The starting design is an 89-residue helical minibinder, modelled against a DinB-like domain-containing protein from Bacteria candidate phyla. Nothing here comes from experiment: the structures and the effects on binding are all computed.

Target sequence: MNFQERVIQMTSRNMEDLFRSARAVPKDKLEWKPVNNGRSALDQLQECAQAPTWFLSMLETRKPPQFDKDLMEKARAERATWKTIDECENVCRKNSERLFEVIKKFPDKDLDVKIALPFGKGMVMSMADIAMAHYWNTTYHLGQINFIQTLYGDLEMH

Starting design: GLDFLDDLDDADLDTLEELFFLLFRYYYNVDVIGDDEEAEAALQAAEDVIEDNDISDDSVAEIVDVLEEIFSSEDYSPQAFFRFWDFLN

In silico complex, binder last:
Amino acid sequence: MNFQERVIQMTSRNMEDLFRSARAVPKDKLEWKPVNNGRSALDQLQECAQAPTWFLSMLETRKPPQFDKDLMEKARAERATWKTIDECENVCRKNSERLFEVIKKFPDKDLDVKIALPFGKGMVMSMADIAMAHYWNTTYHLGQINFIQTLYGDLEMH
Amino acid sequence: GLDFLDDLDDADLDTLEELFFLLFRYYYNVDVIGDDEEAEAALQAAEDVIEDNDISDDSVAEIVDVLEEIFSSEDYSPQAFFRFWDFLN
């Protein structure tokens, strides 16, 4: 199993864990924000469902996103339309299948191609790092969703 | 997230987001790319938005503080990237 196949396998498992755990969030807690400017479980699932499209674009172009108000506003408006866990999972699977096709065919020689992201004096990330990004992002949000569960008293493993 | 902009009462959220991303483009072109022409254009556009909307020095300072935290970071770990990613998205 090469790097590309291992990333796809690990990320697919993470997505299963994310949505299995998220289904334990009751409907009346799905949009609950534990703190004023915090992210609800639904908001985080929406972001996870959309994130593969950002990483796909970076792999295809070998360039960072050009963050601007219109781009970010359009992204937020699109993902805000996904109102249920099932809808977020369906979108996430669709976007991830497209991402995984690109990762699977990604040339080994291009895995070390680097971009400078708009963080610090240029956070250098390789295409290999970008290929891992959906795994890391789903891990990050799974952890936050699990913490939201503990805040309303759910201490079970799901 | 950019939700901190809602706490700034000087202008509507749409205008404050425009200012944020103009200054973001300024810092990106100064600190990462090194494109002085694009940096100058972004800065001039940001100054025009501030003047045209009477945005207070306190609100500008708060936006600048956030951007300086992003662009002054020396922590290039993957965890730092995902804090940044979560903040923008």

The binder's helix 5 lays F81, F82, F84, W85 and L88 against a largely hydrophobic target surface, while its D86 and N89 reach target R39. Helix 2 runs along the target loop from F67 to K69 and on to target P118 and K121. Helix 4 and the loop after it meet the target around F119 and G120. Each design below is made from, and compared with, the template, meaning the best design so far.

Q: What happens with F81L, which trades a ring for a branched side chain in helix 5?

A: The design is predicted to bind worse, so F81 stays. Leucine touches the same target residues, L117, M123 and M125, but probably fills the space among them less fully. Elsewhere, binder W85 loses its hydrogen bond to target E47, and binder D86 ends up near that like charge.

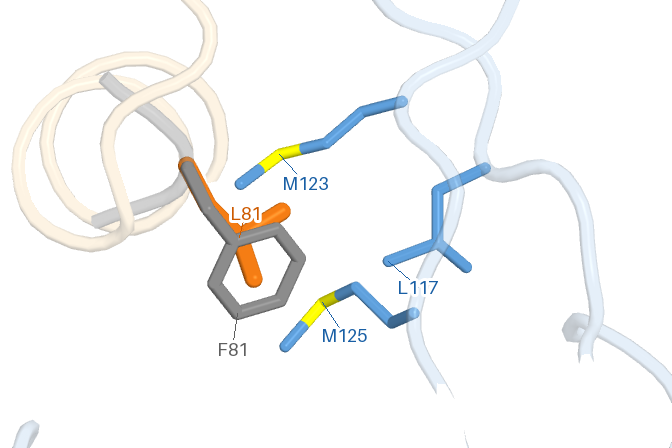
F81L beside target L117, M123 and M125, with the old side chain in gray, the new one in orange and target residues in blue. Only one of the repeated predictions is pictured each time, with dashes for its possible hydrogen bonds; the text counts only contacts that most of the models share.

Q: How does Y76N, in the loop before helix 5, compare?

A: It is favored by the calculation and becomes the template. Tyrosine lay against target F119, G120 and M123 and hydrogen-bonded to the backbone of K121, whereas asparagine only grazes M123 and V124. Meanwhile, binder F71 gains a backbone hydrogen bond to target K121, and binder E18 meets target K69. A smaller residue may let the target loop settle against helix 4.

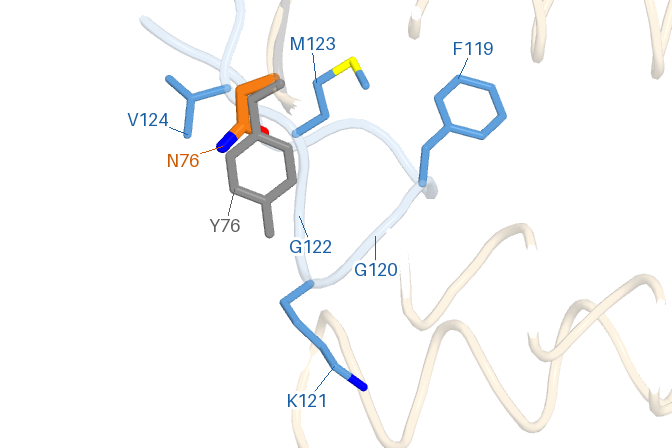
Y76N and the target stretch from F119 to V124.

Q: What does D86N do by removing a charge from helix 5?

A: This design is predicted to bind better, and N86 is carried forward. Aspartate formed a salt bridge with target R39. Asparagine gives that up but hydrogen-bonds to target R39, N137 and H141, keeping the backbone bond to R39 and the contact with Y140. An amide can both donate and accept hydrogen bonds, which plausibly suits a polar site that also holds the target's acidic E47.

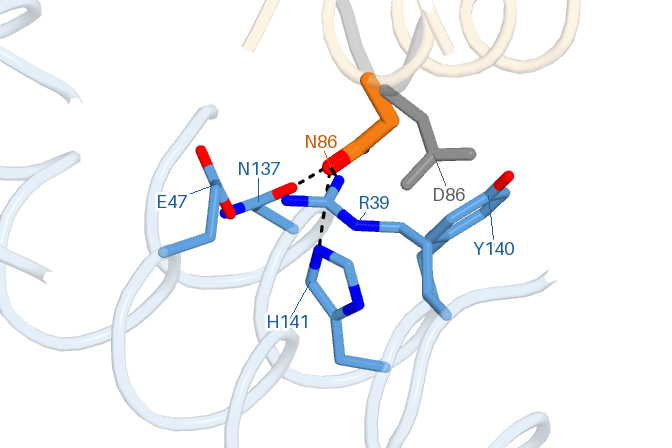
D86N with target R39, E47, N137, Y140 and H141.

Q: How does D14P+F21M, a pair in helix 2, fare?

A: The calculation disfavors it, and the template stands. Proline loses the salt bridge that D14 made with target K69, and it tends to disrupt helices. Methionine keeps the contacts of F21 with target F67, D68 and K69 but misses M72. Either mutation, or both, could be responsible.

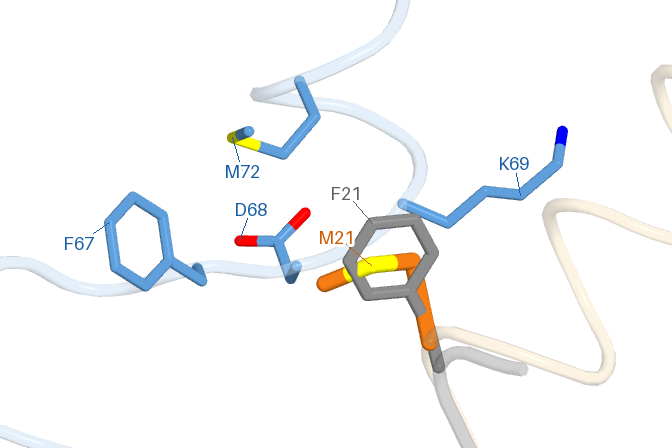
F21M with target F67, D68, K69 and M72.

Q: What follows from N86E, which puts a longer, acidic side chain in helix 5?

A: Predicted binding is far worse, so N86 remains. Glutamate forms a salt bridge with target R39 and still reaches Y140 and H141. However, it loses the hydrogen bond to N137 and the backbone bond to R39, and it brings negative charge close to target E47. Both acids trail asparagine here, suggesting that a neutral side chain of the right length matters more than pairing with arginine.

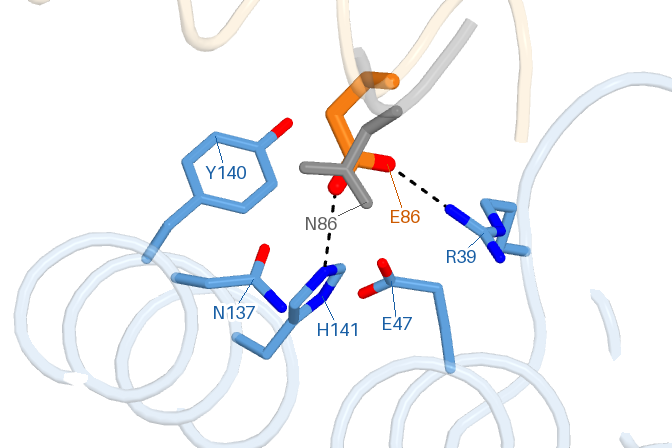
N86E with target R39, E47, N137, Y140 and H141.

Q: What is the effect of V32I, one carbon larger, in helix 2?

A: The prediction hardly moves, and V32 is kept. Isoleucine adds target P118 to the contacts valine had with K121 and G122, while binder D31 stops resting against K121. The extra bulk seems to bring no net gain.

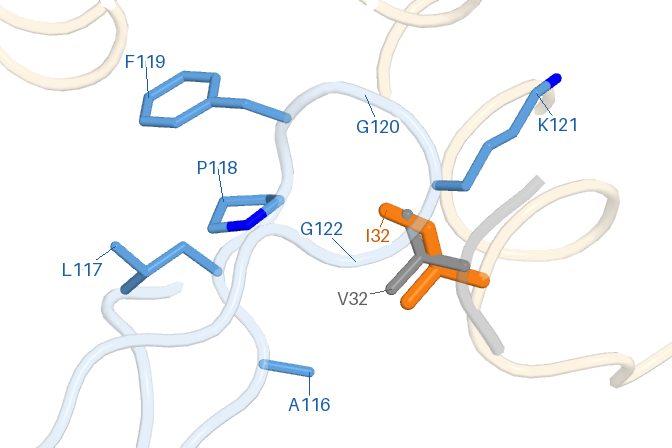
V32I and the target stretch from A116 to G122.

Q: And D7T, in helix 1?

A: It comes out about level with the template in the calculation and is not adopted. Aspartate hydrogen-bonded to target N37, which threonine only brushes. That bond appears to contribute little.

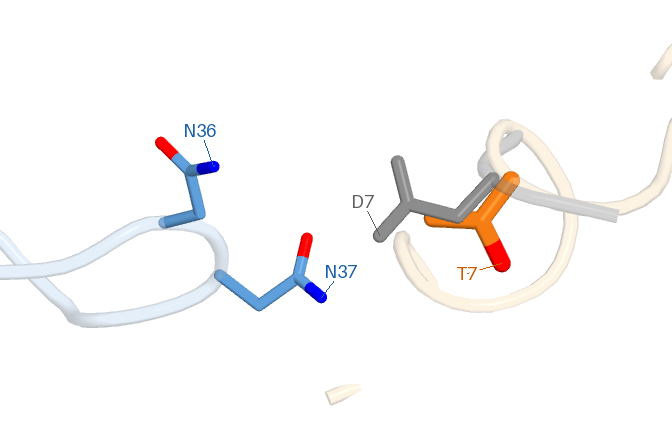
D7T near target N36 and N37.

Q: How does the design respond to D31P in helix 2?

A: It is predicted to bind worse, leaving D31 in place. Aspartate rested against target K121 and formed a salt bridge with it, while proline has no lasting target contact. Binder V32 and F71 also lose contacts with K121. The cost may come from the missing charge, from proline distorting the helix, or from both.

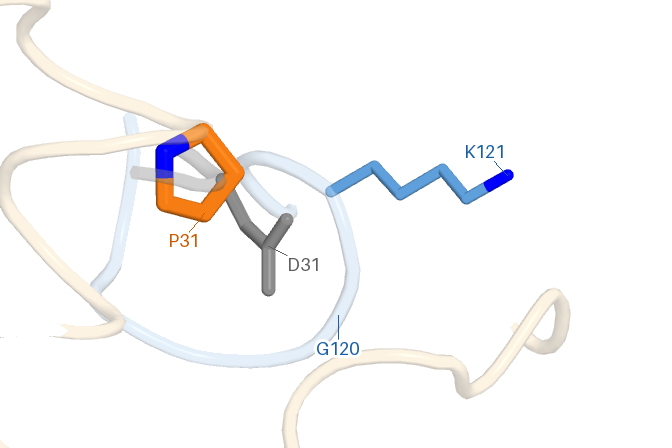
D31P near target G120 and K121.

Q: What comes of F21W+Y28K, both in helix 2?

A: The calculation has no clear preference, so the template is unchanged. Tryptophan covers target F67, D68, K69 and M72, as phenylalanine did. Lysine meets target P118 in place of tyrosine, presumably through the hydrocarbon part of its side chain. The pair is tolerated, although opposing effects could be cancelling.

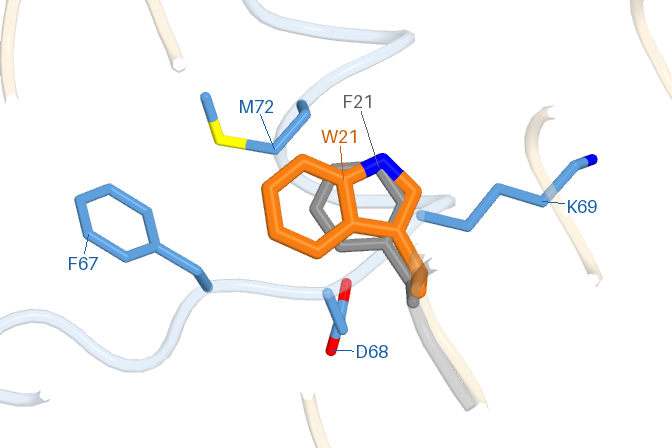
F21W with target F67, D68, K69 and M72.

Q: What about E17D, which shortens an acid in helix 2?

A: Predicted binding is about the same, and E17 stays. Aspartate keeps the salt bridge to target R76 but no longer touches K69 or lies near the like-charged E73. A lost contact and an eased repulsion may offset each other.

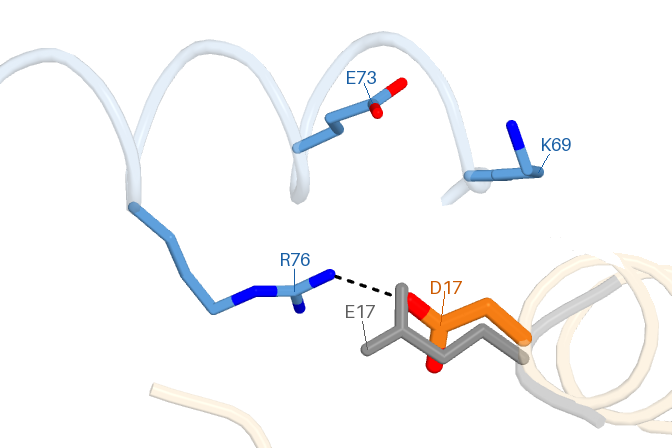
E17D with target K69, E73 and R76.

Q: Where does F71L, in helix 4, leave the design?

A: It is strongly disfavored by the calculation, and F71 is retained. Like phenylalanine, leucine touches target P118 and makes a backbone hydrogen bond to K121. Binder D31 loses its hold on that lysine, though binder E74 gains a salt bridge to it. These contacts do not explain so large a drop. The ring may stack better on the target proline, or help support the binder's own fold.

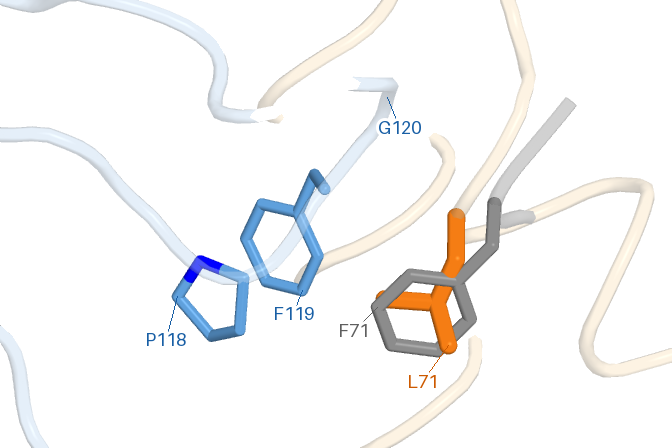
F71L beside target P118, F119 and G120.

Q: What happens when F82M+F84I replaces two rings in helix 5?

A: The pair is favored by the calculation and forms the new template. M82 keeps target W136 and N137, leaving A133 and reaching Y140. I84 keeps target F119 but lets go of M123. Around them, binder F81 gains target A133, binder F71 gains target F119 and binder N76 settles against target M123, while binder D31, V32 and I70 each lose some packing. Slimmer side chains may let the neighboring rings fit better, but neither mutation can be credited alone.

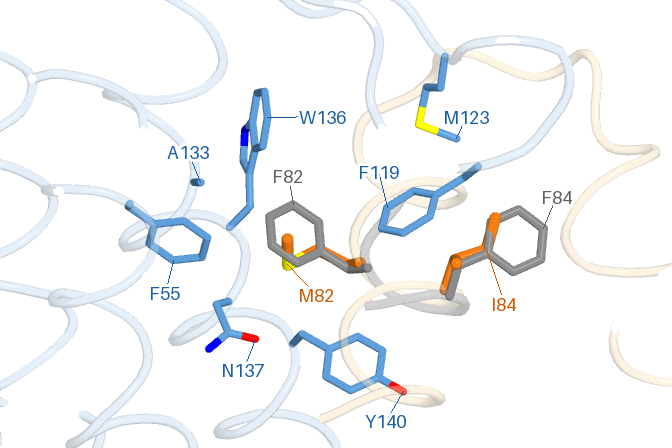
F82M+F84I with target F55, F119, M123, A133, W136, N137 and Y140.

Q: How does F4R+D14G, spanning helices 1 and 2, turn out?

A: The design is predicted to bind worse and is set aside. Position 4 only skims target N37 with either side chain. Glycine loses the salt bridge from D14 to target K69 and may loosen the helix, and binder D3 and D7 slip away from target N37. Both designs that replace D14 are disfavored, which suggests it is useful, but each carries a second mutation.

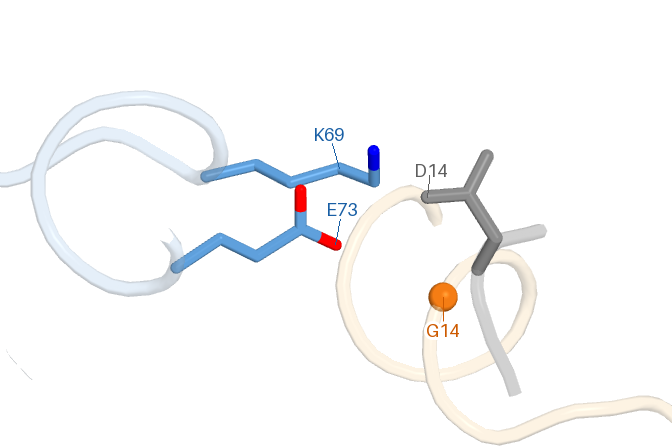
D14G near target K69 and E73.

Q: What does E18Q, from acid to amide in helix 2, do?

A: It makes no clear difference to the prediction, so E18 is kept. Both side chains lie against target K69 without a salt bridge, so the charge here seems dispensable.

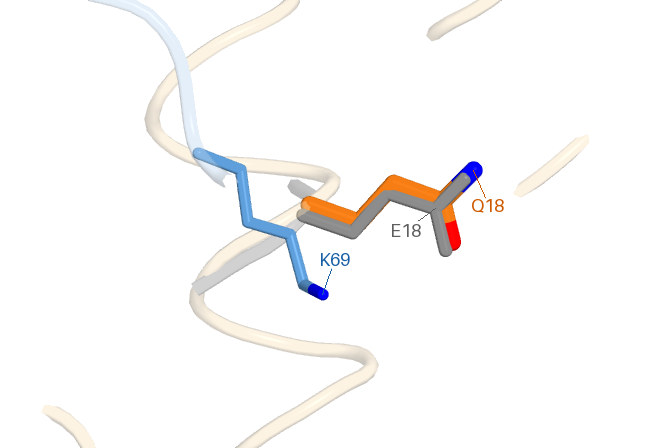
E18Q beside target K69.

Q: How does N76D, from amide to acid in the loop before helix 5, compare?

A: The two are predicted to bind about equally, and N76 stays. Aspartate rests on target M123 just as asparagine does. Binder D31 and V32 regain packing on target K121, while binder F81 loses target A133. Together with Y76N, this suggests that small size matters more here than charge.

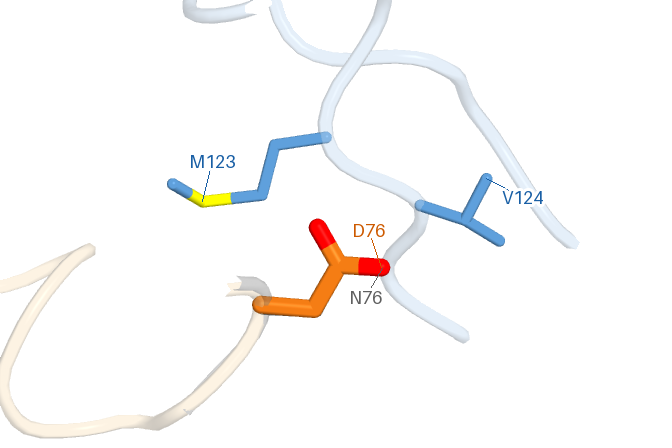
N76D near target M123 and V124.

Q: What is the result of L88V, a shorter side chain in helix 5?

A: The calculation disfavors it, and L88 remains. Leucine touches both target F67 and F119, whereas valine reaches only F67. Binder F24 picks up F119 and binder D3 gains a salt bridge to target K33, apparently without making up the loss. Valine's weaker preference for helices may also contribute.

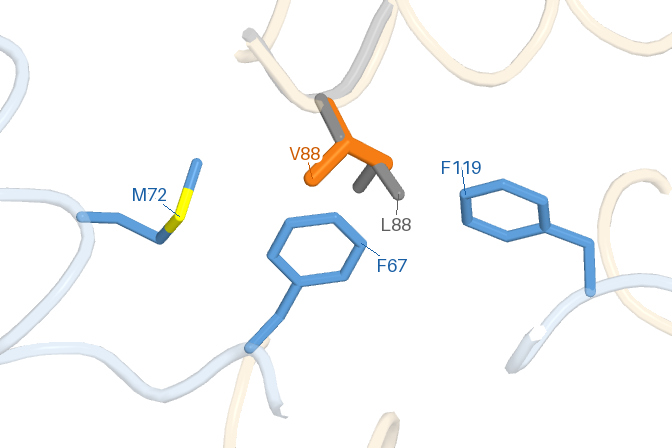
L88V with target F67, M72 and F119.

The best design overall carries Y76N+F82M+F84I+D86N. It is predicted to bind far better than the starting design, and its modelled interface is a confident one.

Final design: GLDFLDDLDDADLDTLEELFFLLFRYYYNVDVIGDDEEAEAALQAAEDVIEDNDISDDSVAEIVDVLEEIFSSEDNSPQAFMRIWNFLN

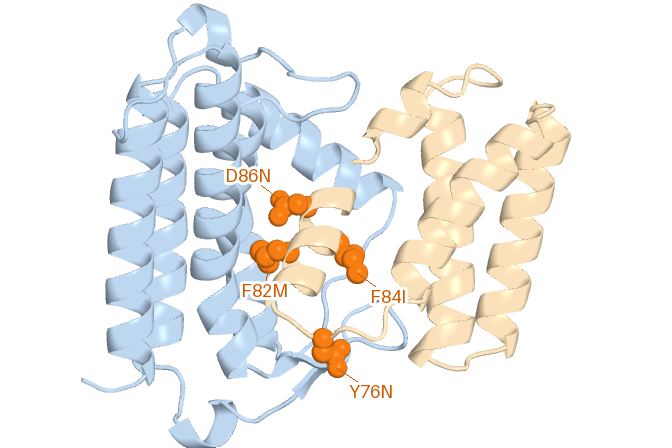
The whole final complex, with the target in pale blue, the binder in pale orange and the side chains that differ from the start as orange spheres.

For this target, the predictions favor a hydrophobic helix 5 that ends in a well-matched polar group. Binder F81 covers the target patch around L117, M123 and M125, and L88 spans target F67 and F119. Binder W85, which was never varied, lies against target W54, F55 and M58 and hydrogen-bonds to E47. Binder positions 82 and 84 do better as the methionine and isoleucine pair than as two phenylalanines. Position 86 is best as asparagine, linking target R39, N137 and H141.

Beside the target loop from P118 to M123, the predictions favor phenylalanine at binder position 71 and a small polar residue at 76. In helix 2, they are consistent with an aromatic ring at 21 and acids at 14 and 31 facing target K69 and K121, though those preferences are less cleanly isolated. Binder positions 7, 17, 18 and 32 tolerate the modest changes tried. The changes to avoid, by these calculations, are above all glutamate at 86 and leucine at 71, followed by smaller side chains at 81 or 88, and probably proline or glycine in place of the helix 2 acids.